# Design review: a minibinder against YgiN

## The starting design and how it sits

The starting design is a helical minibinder of 93 residues, and its target is the quinol monooxygenase YgiN from Weissella soli. Every structure and binding effect described here is computed, not measured.

Target sequence: MSSIMYLIETTVKEENKAAALELIDRLVESTKKEAGAVDYHWSINGDKINIIEHYADNVATKLHLDGFAVNFGEDFSNLFDVHSCTVYGDPNAEVKEILDGFGAVYMTTVNGFVNSK

Starting binder sequence: GDEEFRALDRNLLFQLILIKRYERGEISVEELKERMRRYFRRFVKRMDDDDAEELREEFEEIMDEFEENPDGVDYFKERLKELFRDFIERVSQ

Predicted starting complex, target first:
Amino acid sequence: MSSIMYLIETTVKEENKAAALELIDRLVESTKKEAGAVDYHWSINGDKINIIEHYADNVATKLHLDGFAVNFGEDFSNLFDVHSCTVYGDPNAEVKEILDGFGAVYMTTVNGFVNSK
Amino acid sequence: GDEEFRALDRNLLFQLILIKRYERGEISVEELKERMRRYFRRFVKRMDDDDAEELREEFEEIMDEFEENPDGVDYFKERLKELFRDFIERVSQ
């Protein structure tokens, strides 16, 4: 299975919430254009904002992570408090090196499927 | 080339994330410093030796300033942003 999925869990301070929601809109529009971005979903419960992400393979994942860092990274780091990153799939060494920056925990696939679009 | 610049942006992002974890009390100052130096070493490994040494000297100066005033987190973050941004400008002309 080549799909790489991850969950990032964050909180956002109340004073940052309006700016964070605006940044989320920009991130969604940018990611939507990326080749191999399968699902990109931001959800909120109180001060918690979680991101479920799904990329078709290592190339698509790296494309997203590089673009994210260049275009959105500083604003993201200022507005969001990252608490965890949980990775589902088997990323290659290059992608793992990047995801380790989020403090990723890697969950090896036991079984599952991804339907084609 | 372009991978070196993308590595610089990723490294700055991760340093800032680590500092915020320290601010929240999730990691100790000792763990923060160790992880920051580890990310920095990986970042400079792919550089020309003279550039790497220059950047390392500036990075360690910033780390020393922080050790002397560990409550000055906002200043520490701004010094790091300046370091990485100024270096990117210098190598890209």
């Amino acid at each position: 299975m080549s799909s790489i999925m991850y969950l990032i869990e964050t909180t956002v301070k109340e004073e940052n919430k309006a700016a964070a929601l605006e940044l989320i809109d920009r991130l969604v529009e940018s990611t939507k254009k990326e080749a191999g971005a399968v699902d990109y979903h931001w959800s909120i419960n109180g001060d918690k904002i979680n991101i479920i992400e799904h990329y078709a393979d290592n190339v698509a994942t790296k494309l997203h992570l590089d673009g994210f860092a260049v275009n959105f990274g500083e604003d993201f780091s200022n507005l969001f408090d990252v608490h965890s990153c949980t990775v589902y799939g088997d990323p290659n060494a290059e992608v793992k090196e990047i995801l380790d920056g989020f403090g990723a925990v890697y969950m090896t696939t036991v079984n599952g499927f991804v339907n084609s679009k | 080339g372009d991978e070196e610049f993308r590595a610089l942006d990723r490294n700055l992002l991760f340093q800032l994330i680590l500092i915020k974890r320290y601010e929240r009390g999730e990691i100790s100052v000792e763990e923060l410093k160790e992880r920051m130096r580890r990310y920095f070493r990986r970042f400079v490994k792919r550089m020309d030796d003279d550039d790497a040494e220059e950047l390392r000297e500036e990075f360690e100066e910033i780390m020393d300033e922080f050790e002397e005033n560990p409550d000055g987190v906002d200043y520490f973050k701004e010094r790091l942003k300046e370091l990485f941004r100024d270096f990117i400008e210098r190598v890209s002309q």

The binder's helix 1 makes most of the contacts. Its L13, F14 and I17 cover a nonpolar target patch that includes F68, A69, I98 and F102, while its K20 and R24 reach target D81. Helix 2 sits by target E97 and D100, and helix 4 by target E74. All mutations are in the binder, and each trial is compared with the baseline, the best design so far.

## The edges of the interface

Trial 1 is R42->K in helix 2, where the arginine rests against target E97. What this variant does to predicted binding, relative to the baseline, is essentially nothing. The lysine only grazes E97, which suggests the original contact contributes little.

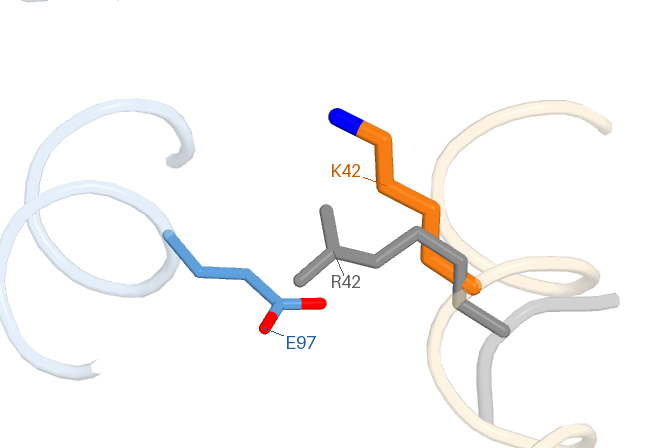
R42->K beside target E97, with the old side chain gray, the new one orange and the target blue. Here and below, any dashes link polar atoms that lie close in one sampled model; a bond that most other predictions lack is treated as absent in the text.

Trial 2 makes E3->F, replacing a helix 1 glutamate that pairs with target K62 but lies near the acidic target residues D66 and E94. Predicted affinity stands about level with the baseline's. F3 finds no lasting partner, though binder F5 and R6 now touch target V70. Losing an attraction and two repulsions together may roughly balance.

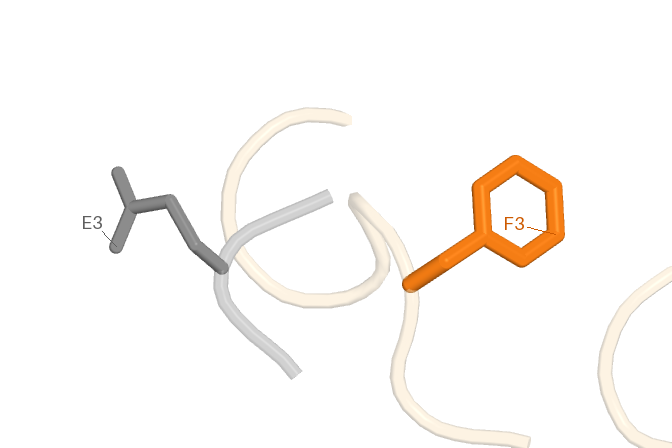
E3->F, with the old binder overlaid on the new pose and no target residue near enough to draw.

Trial 3, R46->K, changes the helix 2 residue that forms a salt bridge with target E97. It has no real effect on modelled binding. The lysine hardly reaches E97, and binder Y39 loses its hydrogen bond to the backbone of target D100, so both links appear dispensable here.

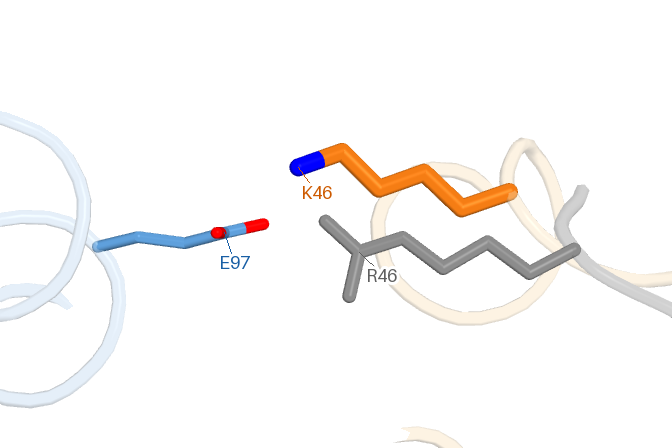
R46->K beside target E97.

## The middle and end of helix 1

Trial 4 combines F14->W with K20->E. F14 lies on target I98, G101 and F102, while K20 pairs with target D81 and hydrogen-bonds to the backbone of target S77, N78 and F80. Introduce both and you get a decline in predicted binding, with no reliable pose. Glutamate should be repelled by D81 and cannot donate bonds to backbone carbonyls, but the larger ring may also contribute.

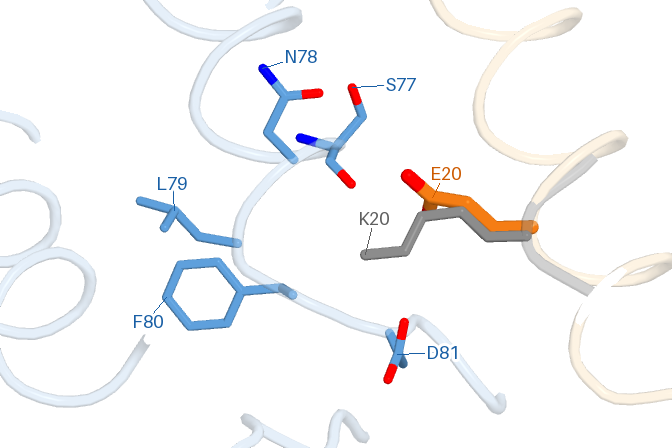
K20->E with target S77, N78, L79, F80 and D81.

Trial 5 makes L13->A and F14->S, at residues that cover target F68, A69 and G73, and target I98, G101 and F102, respectively. The binder's computed hold is looser, and its placement becomes uncertain. Shrinking both side chains probably strips away nonpolar packing, though their shares cannot be separated.

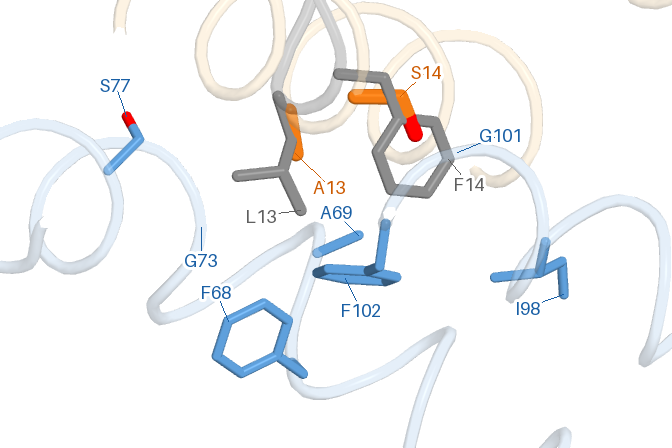
L13->A and F14->S with target F68, A69, G73, S77, I98, G101 and F102.

Trial 6 is R24->K. The arginine lies against target D81 and H83, forming a salt bridge with D81 and a hydrogen bond to the backbone of target V82. What the variant does to predicted binding is reduce it, leaving no dependable pose. Since the charge is unchanged, the site probably needs arginine's reach and its flat guanidinium group, which can bond to several partners at once.

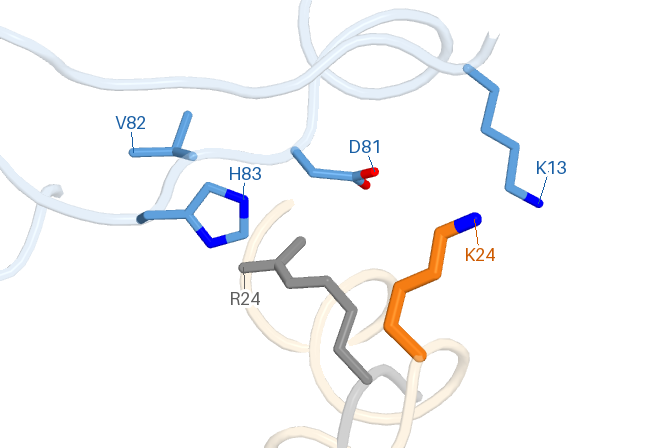
R24->K with target K13, D81, V82 and H83.

## Helix 2 and the first half of helix 1

Trial 7, R42->N, returns to the arginine resting on target E97. Modelled affinity stays about level with the baseline's. Asparagine makes little contact with E97, so neither length nor charge seems important at this position.

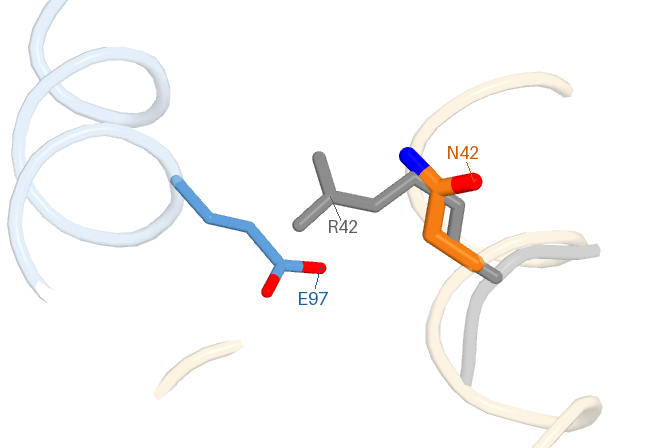
R42->N beside target E97.

Trial 8 makes R10->Y. The arginine pairs with target D66 and touches target A69 and I98, but sits near the like-charged target K62. This mutation improves predicted binding and becomes the baseline.

The tyrosine packs against target L65, D66, A69 and I98, and hydrogen-bonds to the D66 side chain and the backbone of L65 and D66. Its ring likely suits this partly nonpolar site, while its hydroxyl supplies polar contacts without repelling K62. Elsewhere, binder F5, I17 and K81 gain contacts with target V70, V82 and N78, respectively. Binder E3 loses its salt bridge, and binder L13 leaves target A69.

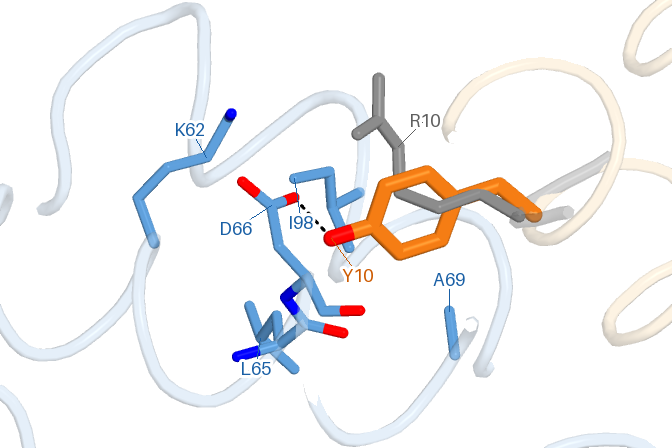
R10->Y with target K62, L65, D66, A69 and I98.

Trial 9 is F14->P, at the ring covering target I98, G101 and F102. Introduce it and you get a steep decline in computed binding, with no trustworthy pose. Proline removes the aromatic surface and probably also distorts helix 1, because it cannot donate a backbone hydrogen bond.

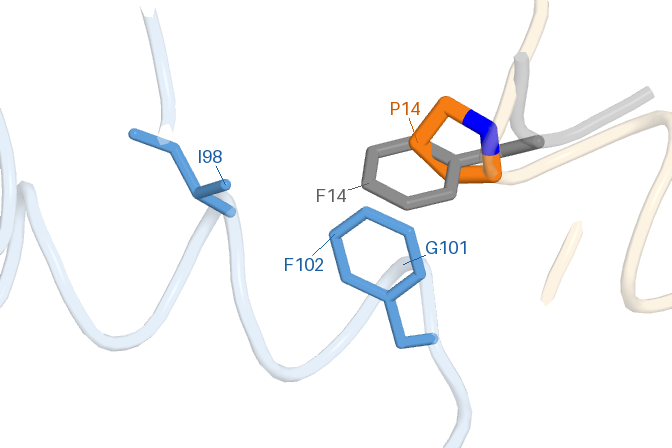
F14->P with target I98, G101 and F102.

Trial 10 pairs Y10->R with R42->H, replacing the tyrosine that sits on target L65, D66, A69 and I98, and the arginine on target E97. The predicted hold is looser. R10 resumes its old contacts, including its closeness to target K62, while H42 only brushes E97. Binder F5, L16 and I17 also lose some packing. Given trial 8 and the tolerance of position 42, losing the tyrosine is the likelier cause.

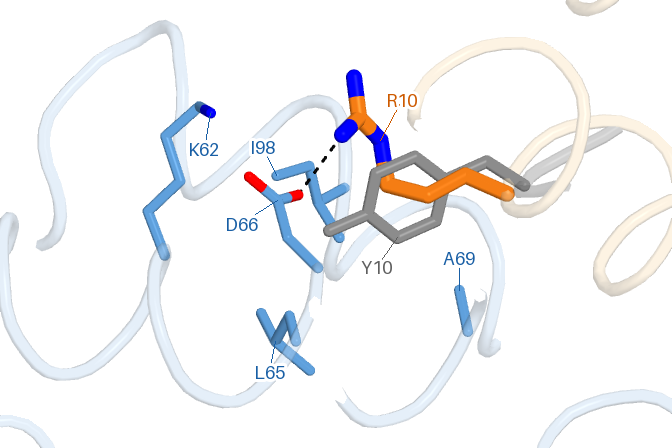
Y10->R with target K62, L65, D66, A69 and I98.

## Around target D66, E74 and D100

Trial 11 combines R6->V with K81->R. R6 lies against target D66 and pairs with it, close to target K62, while K81 in helix 4 hydrogen-bonds to target N78. What this variant does to predicted binding is improve it greatly, and both mutations enter the baseline.

V6 still packs on D66, without a positive charge near K62. R81 keeps the N78 bond and adds a salt bridge to target E74. Reduced repulsion and arginine's ability to span two partners are both plausible reasons, but neither mutation is tested alone.

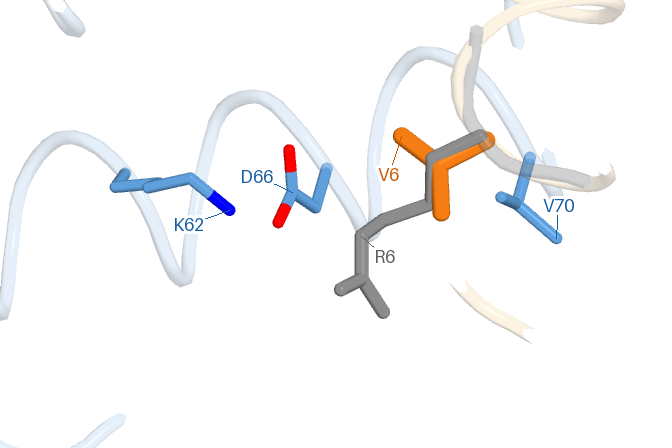
R6->V with target K62, D66 and V70.

Trial 12 makes Y39->R in helix 2, where the tyrosine rests on target G101 and hydrogen-bonds to the backbone of target D100. Predicted affinity falls below the baseline's. The arginine scarcely meets either residue, binder R42 loses a salt bridge to D100, and binder E26 loses its bond to target H83. A flat ring probably fits the exposed backbone at G101 better than a flexible, charged chain.

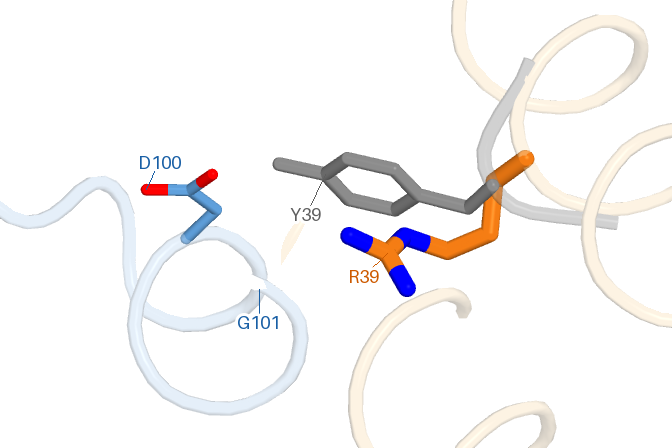
Y39->R with target D100 and G101.

Trial 13 joins L12->E with F14->W. L12 packs against target E74, and F14 against target I98, G101 and F102. The pair sharply weakens modelled binding. E12 has no stable contact, whereas W14 keeps the packing and adds a hydrogen bond to the I98 backbone. Binder K20 and R81 both lose their bonds to target N78. Repulsion between E12 and E74 is a likely cause, but tryptophan remains suspect, since both variants containing it fare worse.

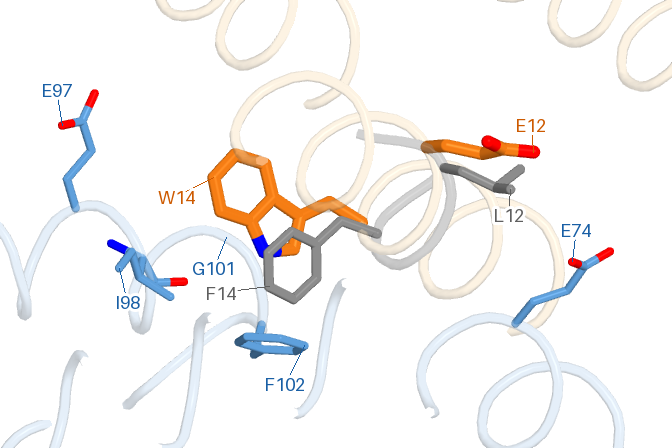
L12->E and F14->W with target E74, E97, I98, G101 and F102.

Trial 14 makes F43->R and R81->Q. F43 only skims target E97 and I98, while R81 links target E74 and N78. Introduce these and you get a decline in predicted binding. R43 pairs with E97, but binder R42 and R46 lose their salt bridges, and Q81 keeps only a hydrogen bond to E74. Crowded positive charges, lost packing within the binder or the weaker link to E74 could each contribute.

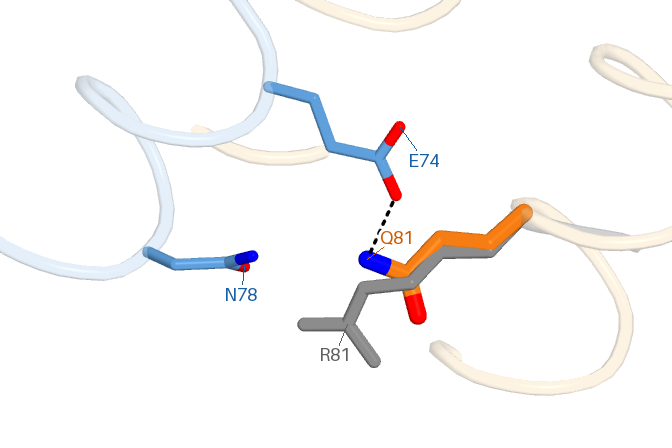
R81->Q with target E74 and N78.

## Beside target V70 and F102, and along helix 2

Trial 15 is D9->A, at an aspartate lying on target A69 and V70. The computed hold is tighter, and this variant becomes the baseline. Alanine touches the same two residues, so the gain probably comes from no longer pressing a charge against a nonpolar surface, perhaps helped by alanine's preference for helices.

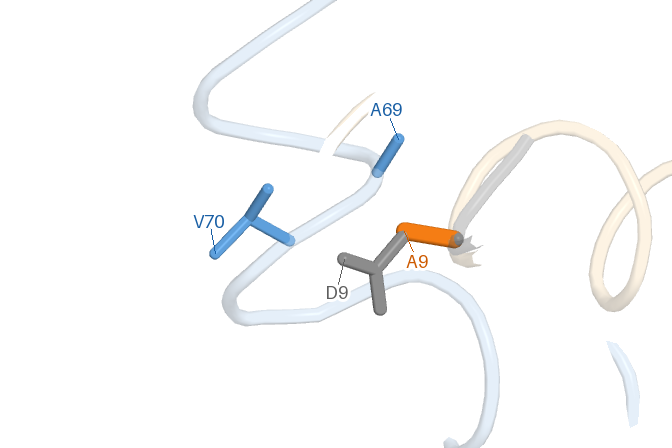
D9->A with target A69 and V70.

Trial 16, R21->Q, replaces an arginine that hydrogen-bonds to the backbone of target F102. What it does to predicted binding is essentially nothing. Glutamine gives up that bond and just grazes target V82, suggesting the bond is worth little.

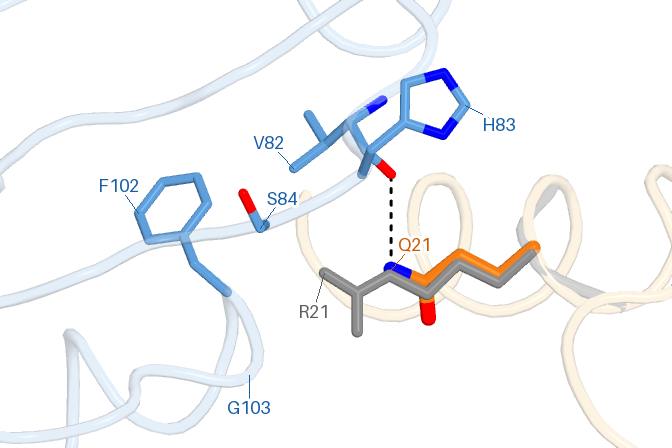
R21->Q with target V82, H83, S84, F102 and G103.

Trial 17 makes M36->I at a helix 2 position with no persistent target contact. Modelled affinity drops below the baseline's. Isoleucine makes no steady contact either, so the interface does not explain the result. Its branched side chain may disturb the binder's own packing.

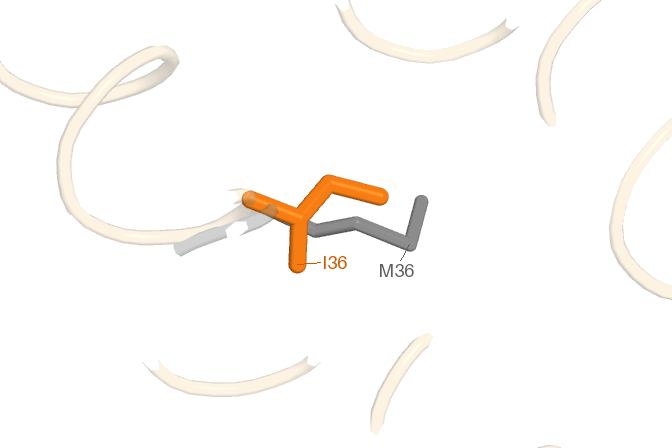
M36->I, with no target residue near enough to draw.

## The resulting design

The best design comes from trial 15 and carries R6->V, D9->A, R10->Y and K81->R. It is predicted to bind far better than the starting design, and its interface is modelled with confidence.

Final binder sequence: GDEEFVALAYNLLFQLILIKRYERGEISVEELKERMRRYFRRFVKRMDDDDAEELREEFEEIMDEFEENPDGVDYFKERLRELFRDFIERVSQ

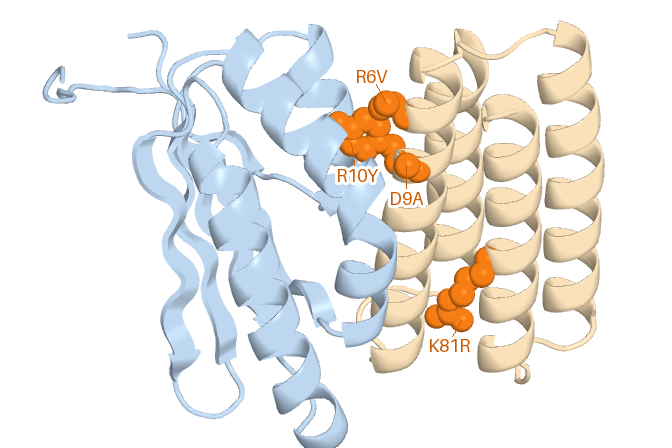
The final complex, with the target pale blue, the binder pale orange and the mutated side chains as orange spheres.

## What this target wants

The predictions favor an intact helix 1 with uncharged side chains facing the target's L65 to V70 stretch. That means tyrosine at binder position 10, alanine at 9 and, on evidence shared with position 81, valine at 6. They also favor keeping binder L13 and F14 on the nonpolar patch and Y39 on target G101.

Positive charge appears most useful near target D81 and E74, supplied by binder K20, R81 and especially R24, where even lysine falls short. Binder positions 3, 21, 42 and 46 tolerate the substitutions tried, with no predicted gain.

The predictions argue against proline at binder position 14, arginine at 39 and isoleucine at 36. From paired mutations alone, they also caution against acids at 12 or 20, shrinking 13 and 14 together, tryptophan at 14, and arginine at 43 with glutamine at 81.